# Side-chain substitutions in a minibinder against a Psychrobacter HTH cro/C1-type domain-containing protein

Target sequence (Psychrobacter HTH cro/C1-type domain-containing protein, possibly a single domain): MINTINWKAIVRDLLEGRTQLELQEITGVHQGVISDLKSGKPKPHLTYVNGAALLKAHQELCQNEPEEA

Starting minibinder, 76 residues: MSEKRLERIHELFKNFYREMILDPDYPPSVKRKALENLRREENVSPKSYSEIMRMFDDTMRDVMEEDEKEKAKKAS

Predicted complex (target, then binder):
């Protein structure tokens, strides 16, 4: 299933704890890209750099496990 | 972390690689590198979240290095 990554949901989760500007500073992904994904635009030609950064941040910030380091 | 959760996370990153491979904006050599890493990961059953993240970081490093080589060749 090529379309299994829900970028809108990923960005929505990331923005529950921070602003778009803060997320840009964390990930390096421009606010325009974040805004487009948040609005649900069909894949706005997301670069692999931007996609990787968003996925990594989502796993680290939104998939936080209670296994405490 | 349960095996089901690890498999779900691993599949998510593999799906990201698949989307990258299908992206028309990348040179074939970059997409080939991403495909090679995807194939390697399909043969692996990660035992920890840290292992998944390491493979992800390695893949992105490989792809970015290949992409930079292609850019340098075309820019010169």
């Amino acid at each position: 299933m090529i379309n299994t990554i829900n970028w809108k949901a990923i960005v929505r989760d990331l923005l529950e704890g921070r602003t778009q500007l803060e997320l840009q500073e964390i990930t390096g992904v421009h606010q325009g890209v974040i805004s487009d994904l948040k609005s649900g635009k069909p894949k706005p030609h997301l670069t692999y750099v931007n996609g990787a950064a968003l996925l990594k941040a989502h796993q680290e910030l939104c998939q936080n496990e209670p296994e405490e380091a | 972390m349960s095996e089901k959760r690890l498999e779900r996370i691993h599949e998510l990153f593999k799906n990201f690689y698949r989307e990258m491979i299908l992206d028309p904006d990348y040179p074939p050599s970059v997409k080939r590198k991403a495909l090679e890493n995807l194939r390697r990961e399909e043969n692996v059953s990660p035992k920890s979240y840290s292992e998944i993240m390491r493979m992800f970081d390695d893949t992105m490093r490989d792809v970015m290095e290949e992409d930079e080589k292609e850019k340098a060749k075309k820019a010169s």

The site comprised a helical surface of the target, including Tyr48, Ala52, Leu55, Lys56 and Gln59, together with Trp7 and nearby loop residues such as Ile5. The binder faced it mainly with helices 1 and 3. All structures and effects on binding were computed, and none was measured. Each variant was built from and compared with the template, the best design up to that point.

## R5N

Arg5, in binder helix 1, lay at the edge of the interface and only grazed target Glu65. Predicted binding was reduced by the change to asparagine, and the starting design remained the template. The variant could not be placed reliably on the target. A long, positive side chain may suit the neighborhood of this glutamate better than a short, neutral one.

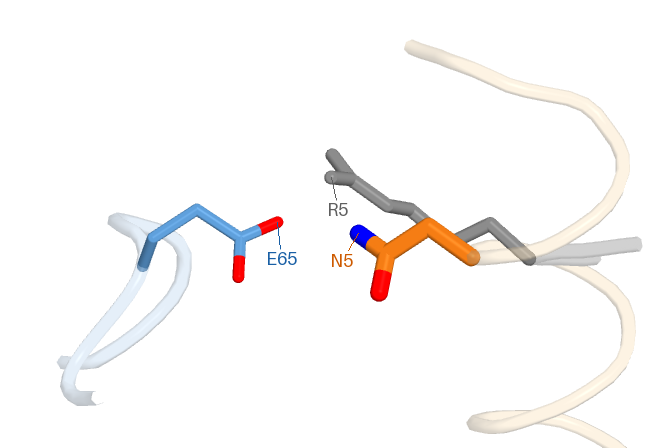
R5N near target Glu65, with the old side chain in gray, the new one in orange and target residues in blue. Here and below, any dashes link polar atoms that lie close in one sampled model; the text follows the consensus of the predictions, so the two can differ.

## Y26N and Y49F

Tyr26, in a binder loop, rested against target Thr47 and Tyr48 and hydrogen-bonded to the Tyr48 backbone. Tyr49, in binder helix 3, lay against target Gln59 and hydrogen-bonded to its backbone. The double variant scored far above the starting design and became the template.

Asn26 only brushed target Tyr48, while Phe49 still leaned on Gln59. Both hydrogen bonds were gone, so the contacts did not explain the gain, and neither substitution could be credited alone.

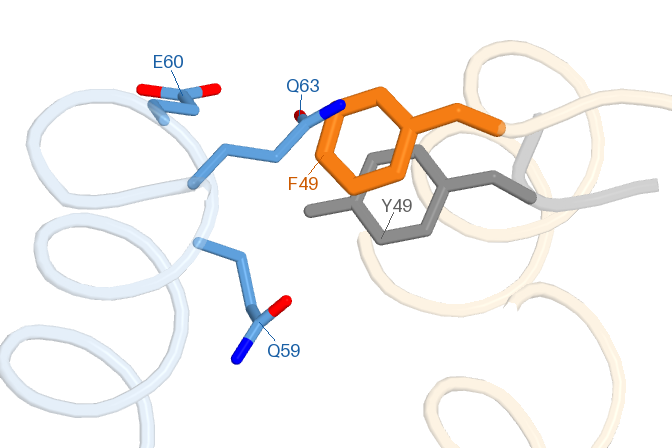
Y49F with target Gln59, Glu60 and Gln63.

## K14M and S50R

Neither Lys14 in binder helix 1 nor Ser50 in helix 3 made lasting contact with the target. Replacing both was predicted to destabilize the complex severely, and the pair was discarded. No dependable binding mode emerged. With no direct contact at stake, the cause may have been indirect, such as a change in how the binder's helices sat together.

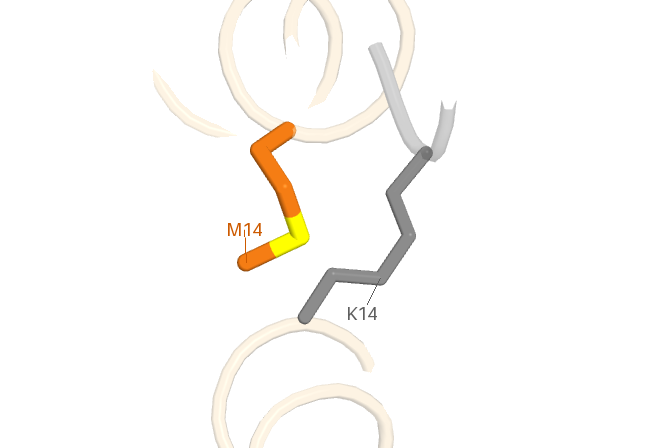
K14M, overlaid on the template's pose, with no target residue near enough to be drawn.

## F16L

Phe16, in binder helix 1, occupied a hydrophobic pocket formed by target Ile5, Trp7, Tyr48, Gly51, Ala52 and Leu55. Leucine was computed to be highly unfavorable, so phenylalanine was kept. The variant's position on the target was uncertain. Leucine is hydrophobic but smaller and not flat, and it probably could not fill the space as the ring did.

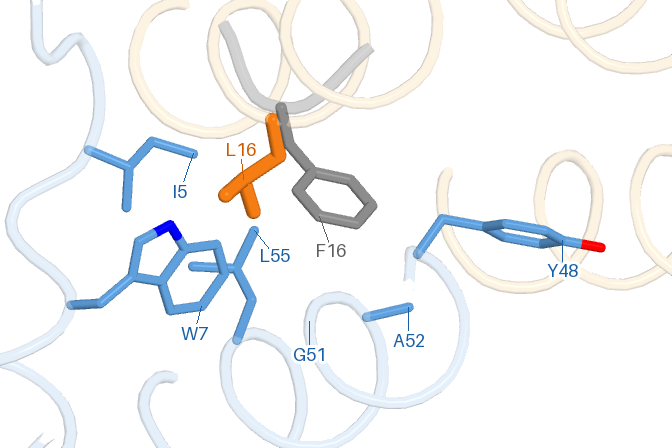
F16L, overlaid on the template's pose, with target Ile5, Trp7, Tyr48, Gly51, Ala52 and Leu55.

## N15Y and M64I

In the template, binder Asn15 (helix 1) touched target Thr4, and binder Met64 (helix 3) touched target Val49. This variant scored far below the template and was dropped. Its modelled complex was unreliable. A bulky tyrosine might have crowded the target's N-terminal loop, or isoleucine might have lacked methionine's reach, but the two effects could not be separated.

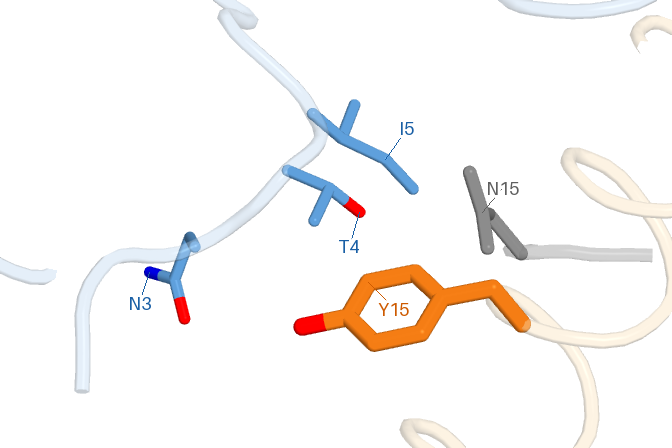
N15Y with target Asn3, Thr4 and Ile5.

## R5K

In the current template, binder Arg5 lay against target Gln63 and Glu65 and formed a salt bridge with the latter. With lysine, predicted binding was essentially unchanged, and arginine stayed. Lys5 made only glancing contact with those residues. Set beside R5N, this suggested that length or positive charge mattered more than a well-defined salt bridge.

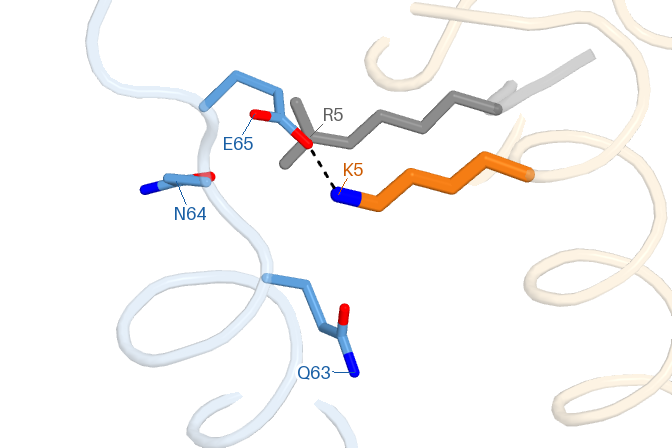
R5K with target Gln63, Asn64 and Glu65.

## R8K and F13Y

Both positions lay in binder helix 1, where Arg8 had no persistent partner on the target and Phe13 sat against target Leu55 and Gln59. The pair was predicted to be damaging and was not retained.

Lys8 likewise found no partner, and Tyr13 kept Leu55 but lost Gln59. Farther away, binder Asp67 no longer lay against target Tyr48. The added hydroxyl may have shifted the ring and the binder with it, although a contribution from R8K could not be excluded.

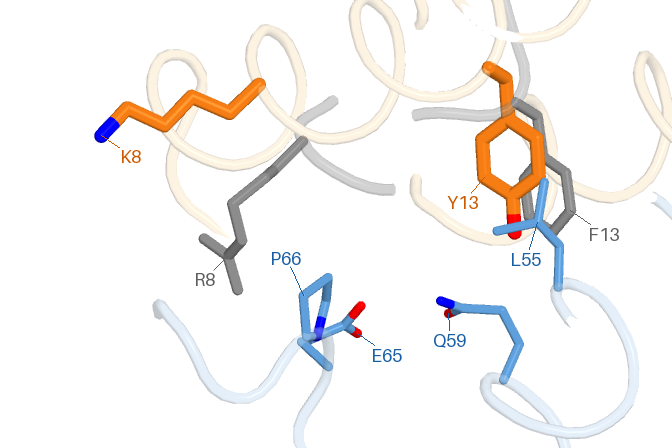
F13Y and R8K with target Leu55, Gln59, Glu65 and Pro66.

## F13M

Binder Phe13, the ring contacting target Leu55 and Gln59, was next replaced on its own. Predicted binding was sharply reduced, leaving the template as it was. The methionine variant had no well-defined placement on the target. A flexible chain was probably a poor stand-in for a rigid, flat, nonpolar ring on this surface.

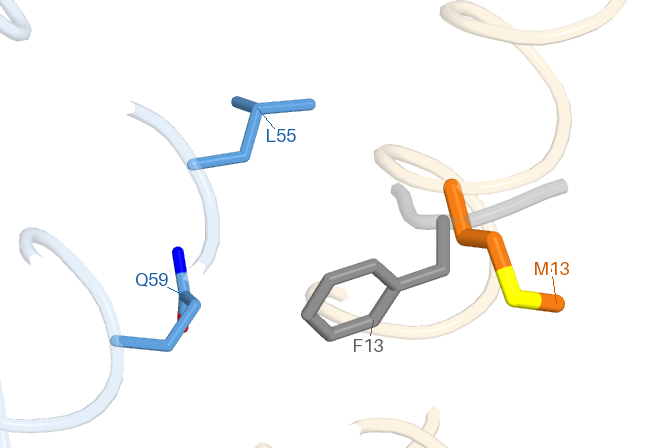
F13M with target Leu55 and Gln59.

## V63I and E65R

In binder helix 3, Val63 touched target Tyr48, whereas the binder's own Glu65 made no regular contact with the target. Together the substitutions were predicted to stabilize the complex, and both entered the template.

Ile63 remained against target Tyr48, Arg65 stayed clear of the target, and binder Met53 gained a contact with target Gln59. Isoleucine's extra carbon may have covered the tyrosine better, or the charge reversal may have helped indirectly. Neither was tested alone.

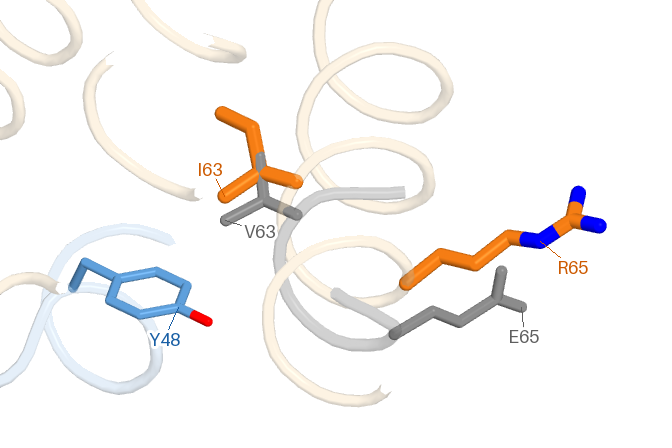
V63I and E65R with target Tyr48.

## E41W

Glu41, in binder helix 2, did not consistently touch the target. Tryptophan there scored far below the template and was rejected. Trp41 did not engage the target either, so the contacts offered no explanation. Exchanging a charged residue for a large aromatic one may have disturbed the binder itself.

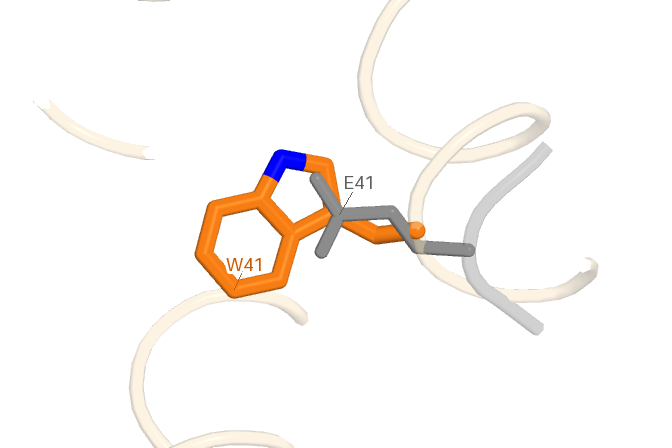
E41W, with no target residue near enough to be drawn.

## F56Q and D67M

In binder helix 3, Phe56 lay against target Ala52 and Lys56, while Asp67 touched target Tyr48 and hydrogen-bonded to it. The combination was computed to be strongly unfavorable and was not carried forward.

No credible arrangement of the complex was obtained. Glutamine put a polar group in place of a hydrophobic ring, and methionine removed a good hydrogen-bond acceptor. Either change, or both, could have been responsible.

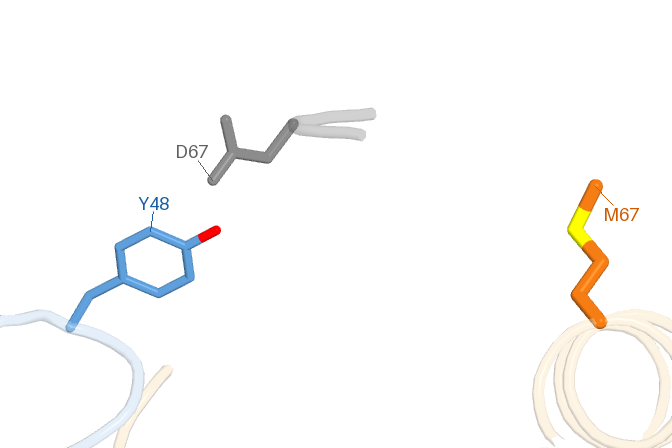
D67M, overlaid on the template's pose, with target Tyr48.

## F16W

Binder Phe16, seated in the pocket bordered by target Ile5, Trp7, Tyr48 and Leu55, was exchanged for a larger aromatic residue. Tryptophan was predicted to be severely damaging, and the template kept Phe16. The model could not settle on a binding mode. The indole was probably too large, which, together with F16L, pointed to a pocket selective for size and shape.

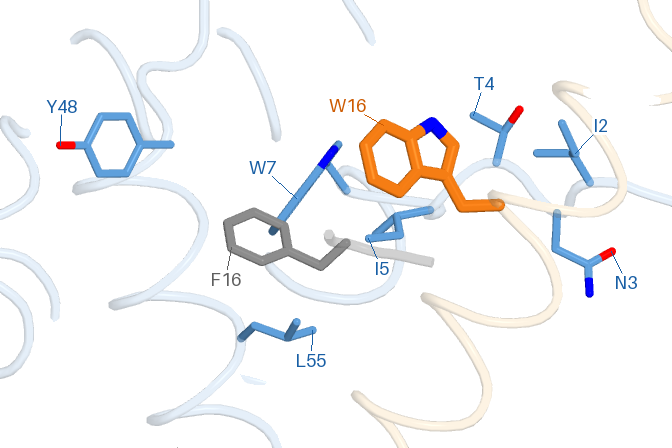
F16W, overlaid on the template's pose, with target Ile2, Asn3, Thr4, Ile5, Trp7, Tyr48 and Leu55.

## F49H

Binder Phe49, introduced earlier in helix 3, rested on target Gln59 and Gln63. Histidine improved predicted binding, and this variant became the template.

His49 stayed against target Gln59 and added a hydrogen bond to it, while binder Arg5 gained a hydrogen bond to the backbone of target Gln63. A compact polar ring seemed to suit these glutamine surroundings. The original tyrosine had also formed a hydrogen bond, to the Gln59 backbone, so ring size and geometry may have mattered as well.

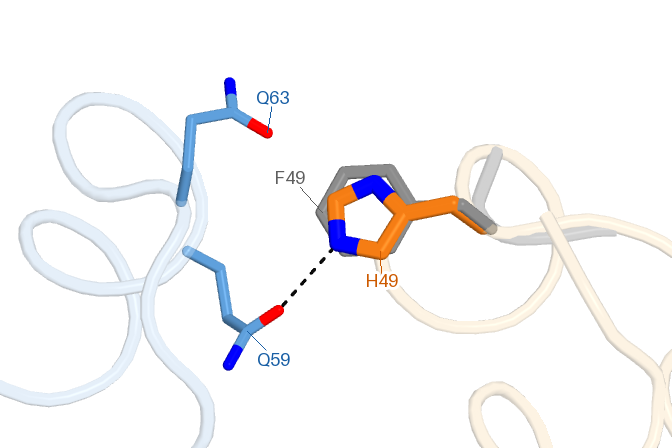
F49H with target Gln59 and Gln63.

## F16L and R40K

Leucine again replaced binder Phe16 in the target's hydrophobic pocket, now alongside a change at Arg40, a helix 2 residue with no sustained target contact. The variant scored far below the template and was set aside. Its pose was again uncertain. F16L alone had produced a similar loss and was the likely cause, leaving the effect of R40K unknown.

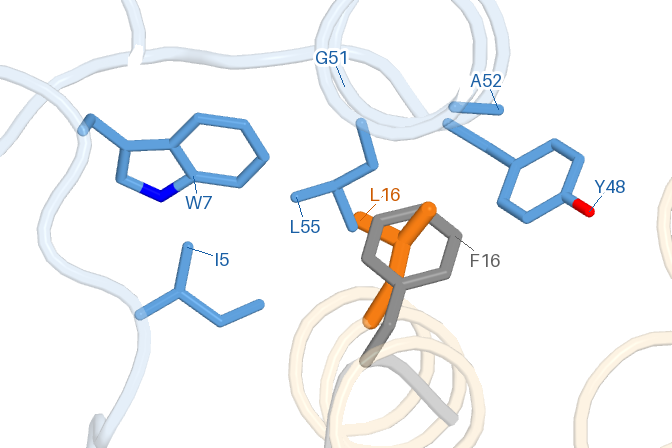
F16L with target Ile5, Trp7, Tyr48, Gly51, Ala52 and Leu55.

## S50R

Binder Ser50, which had no stable contact with the target, was this time changed without K14M. The substitution was predicted to destabilize the complex greatly, and serine was retained.

The variant could not be positioned with confidence. S50R may therefore have sufficed for the earlier paired loss, and K14M could not be judged. The contacts gave no reason, although a long, charged side chain might have interfered with neighboring binder residues 49 and 53.

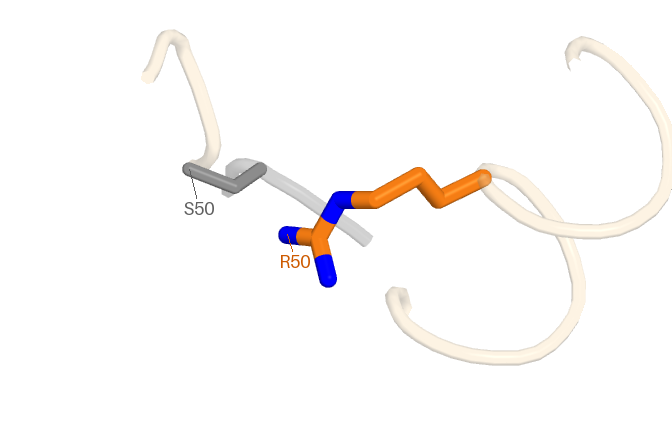
S50R, overlaid on the template's pose, with no target residue near enough to be drawn.

## F16I

Isoleucine was substituted for binder Phe16, whose ring contacted target Ile5, Trp7, Tyr48, Gly51, Ala52 and Leu55. Predicted binding was greatly reduced, and the template was unchanged. No reliable complex was modelled. Like leucine, this branched side chain probably failed to reproduce the reach and flat face of the phenyl ring.

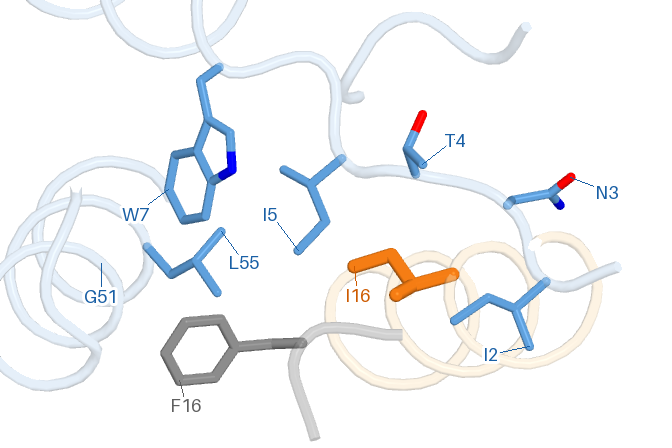
F16I, overlaid on the template's pose, with target Ile2, Asn3, Thr4, Ile5, Trp7, Gly51 and Leu55.

## The resulting design

The best design overall was the F49H variant: MSEKRLERIHELFKNFYREMILDPDNPPSVKRKALENLRREENVSPKSHSEIMRMFDDTMRDIMREDEKEKAKKAS

Relative to the start, it carried Y26N, Y49H (by way of phenylalanine), V63I and E65R. It scored far above the starting design, and its interface was predicted with confidence.

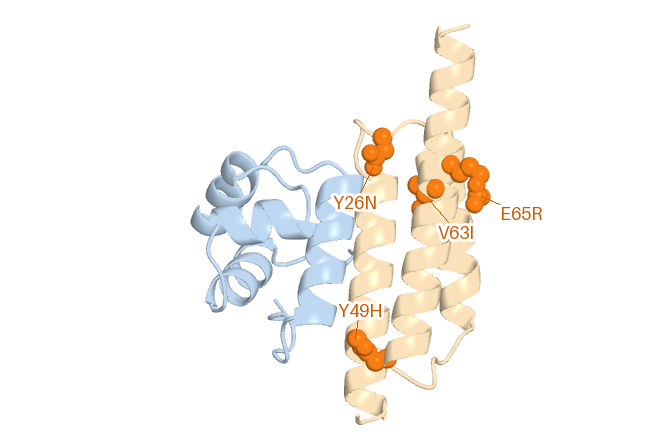
The whole final complex, with the target in pale blue, the binder in pale orange and side chains that differ from the start as orange spheres.

## What the predictions favored for this target

The predictions favored a closely fitted hydrophobic center. Binder position 16 called for phenylalanine in the pocket around target Trp7, Tyr48 and Leu55, where leucine, isoleucine and tryptophan all fared far worse. Phenylalanine was also preferred at binder position 13, against target Leu55 and Gln59. Binder Leu12, Met20, Phe56, Met60, Ile63 and Met64 extended this nonpolar surface, although none was tested individually.

At the rim, the models favored histidine at binder position 49, hydrogen-bonded to target Gln59, and a long, positive side chain at position 5, near target Glu65. The final model also had salt bridges from binder Arg8 to target Glu65 and from binder Asp57 to target Lys56. Binder Glu19 hydrogen-bonded to target Trp7 and the Ile5 backbone, and binder Asp67 to target Tyr48.

The predictions argued against reshaping the central phenylalanines, placing asparagine at binder position 5, and introducing bulky residues such as Trp41 or Arg50, even where the original side chain did not touch the target.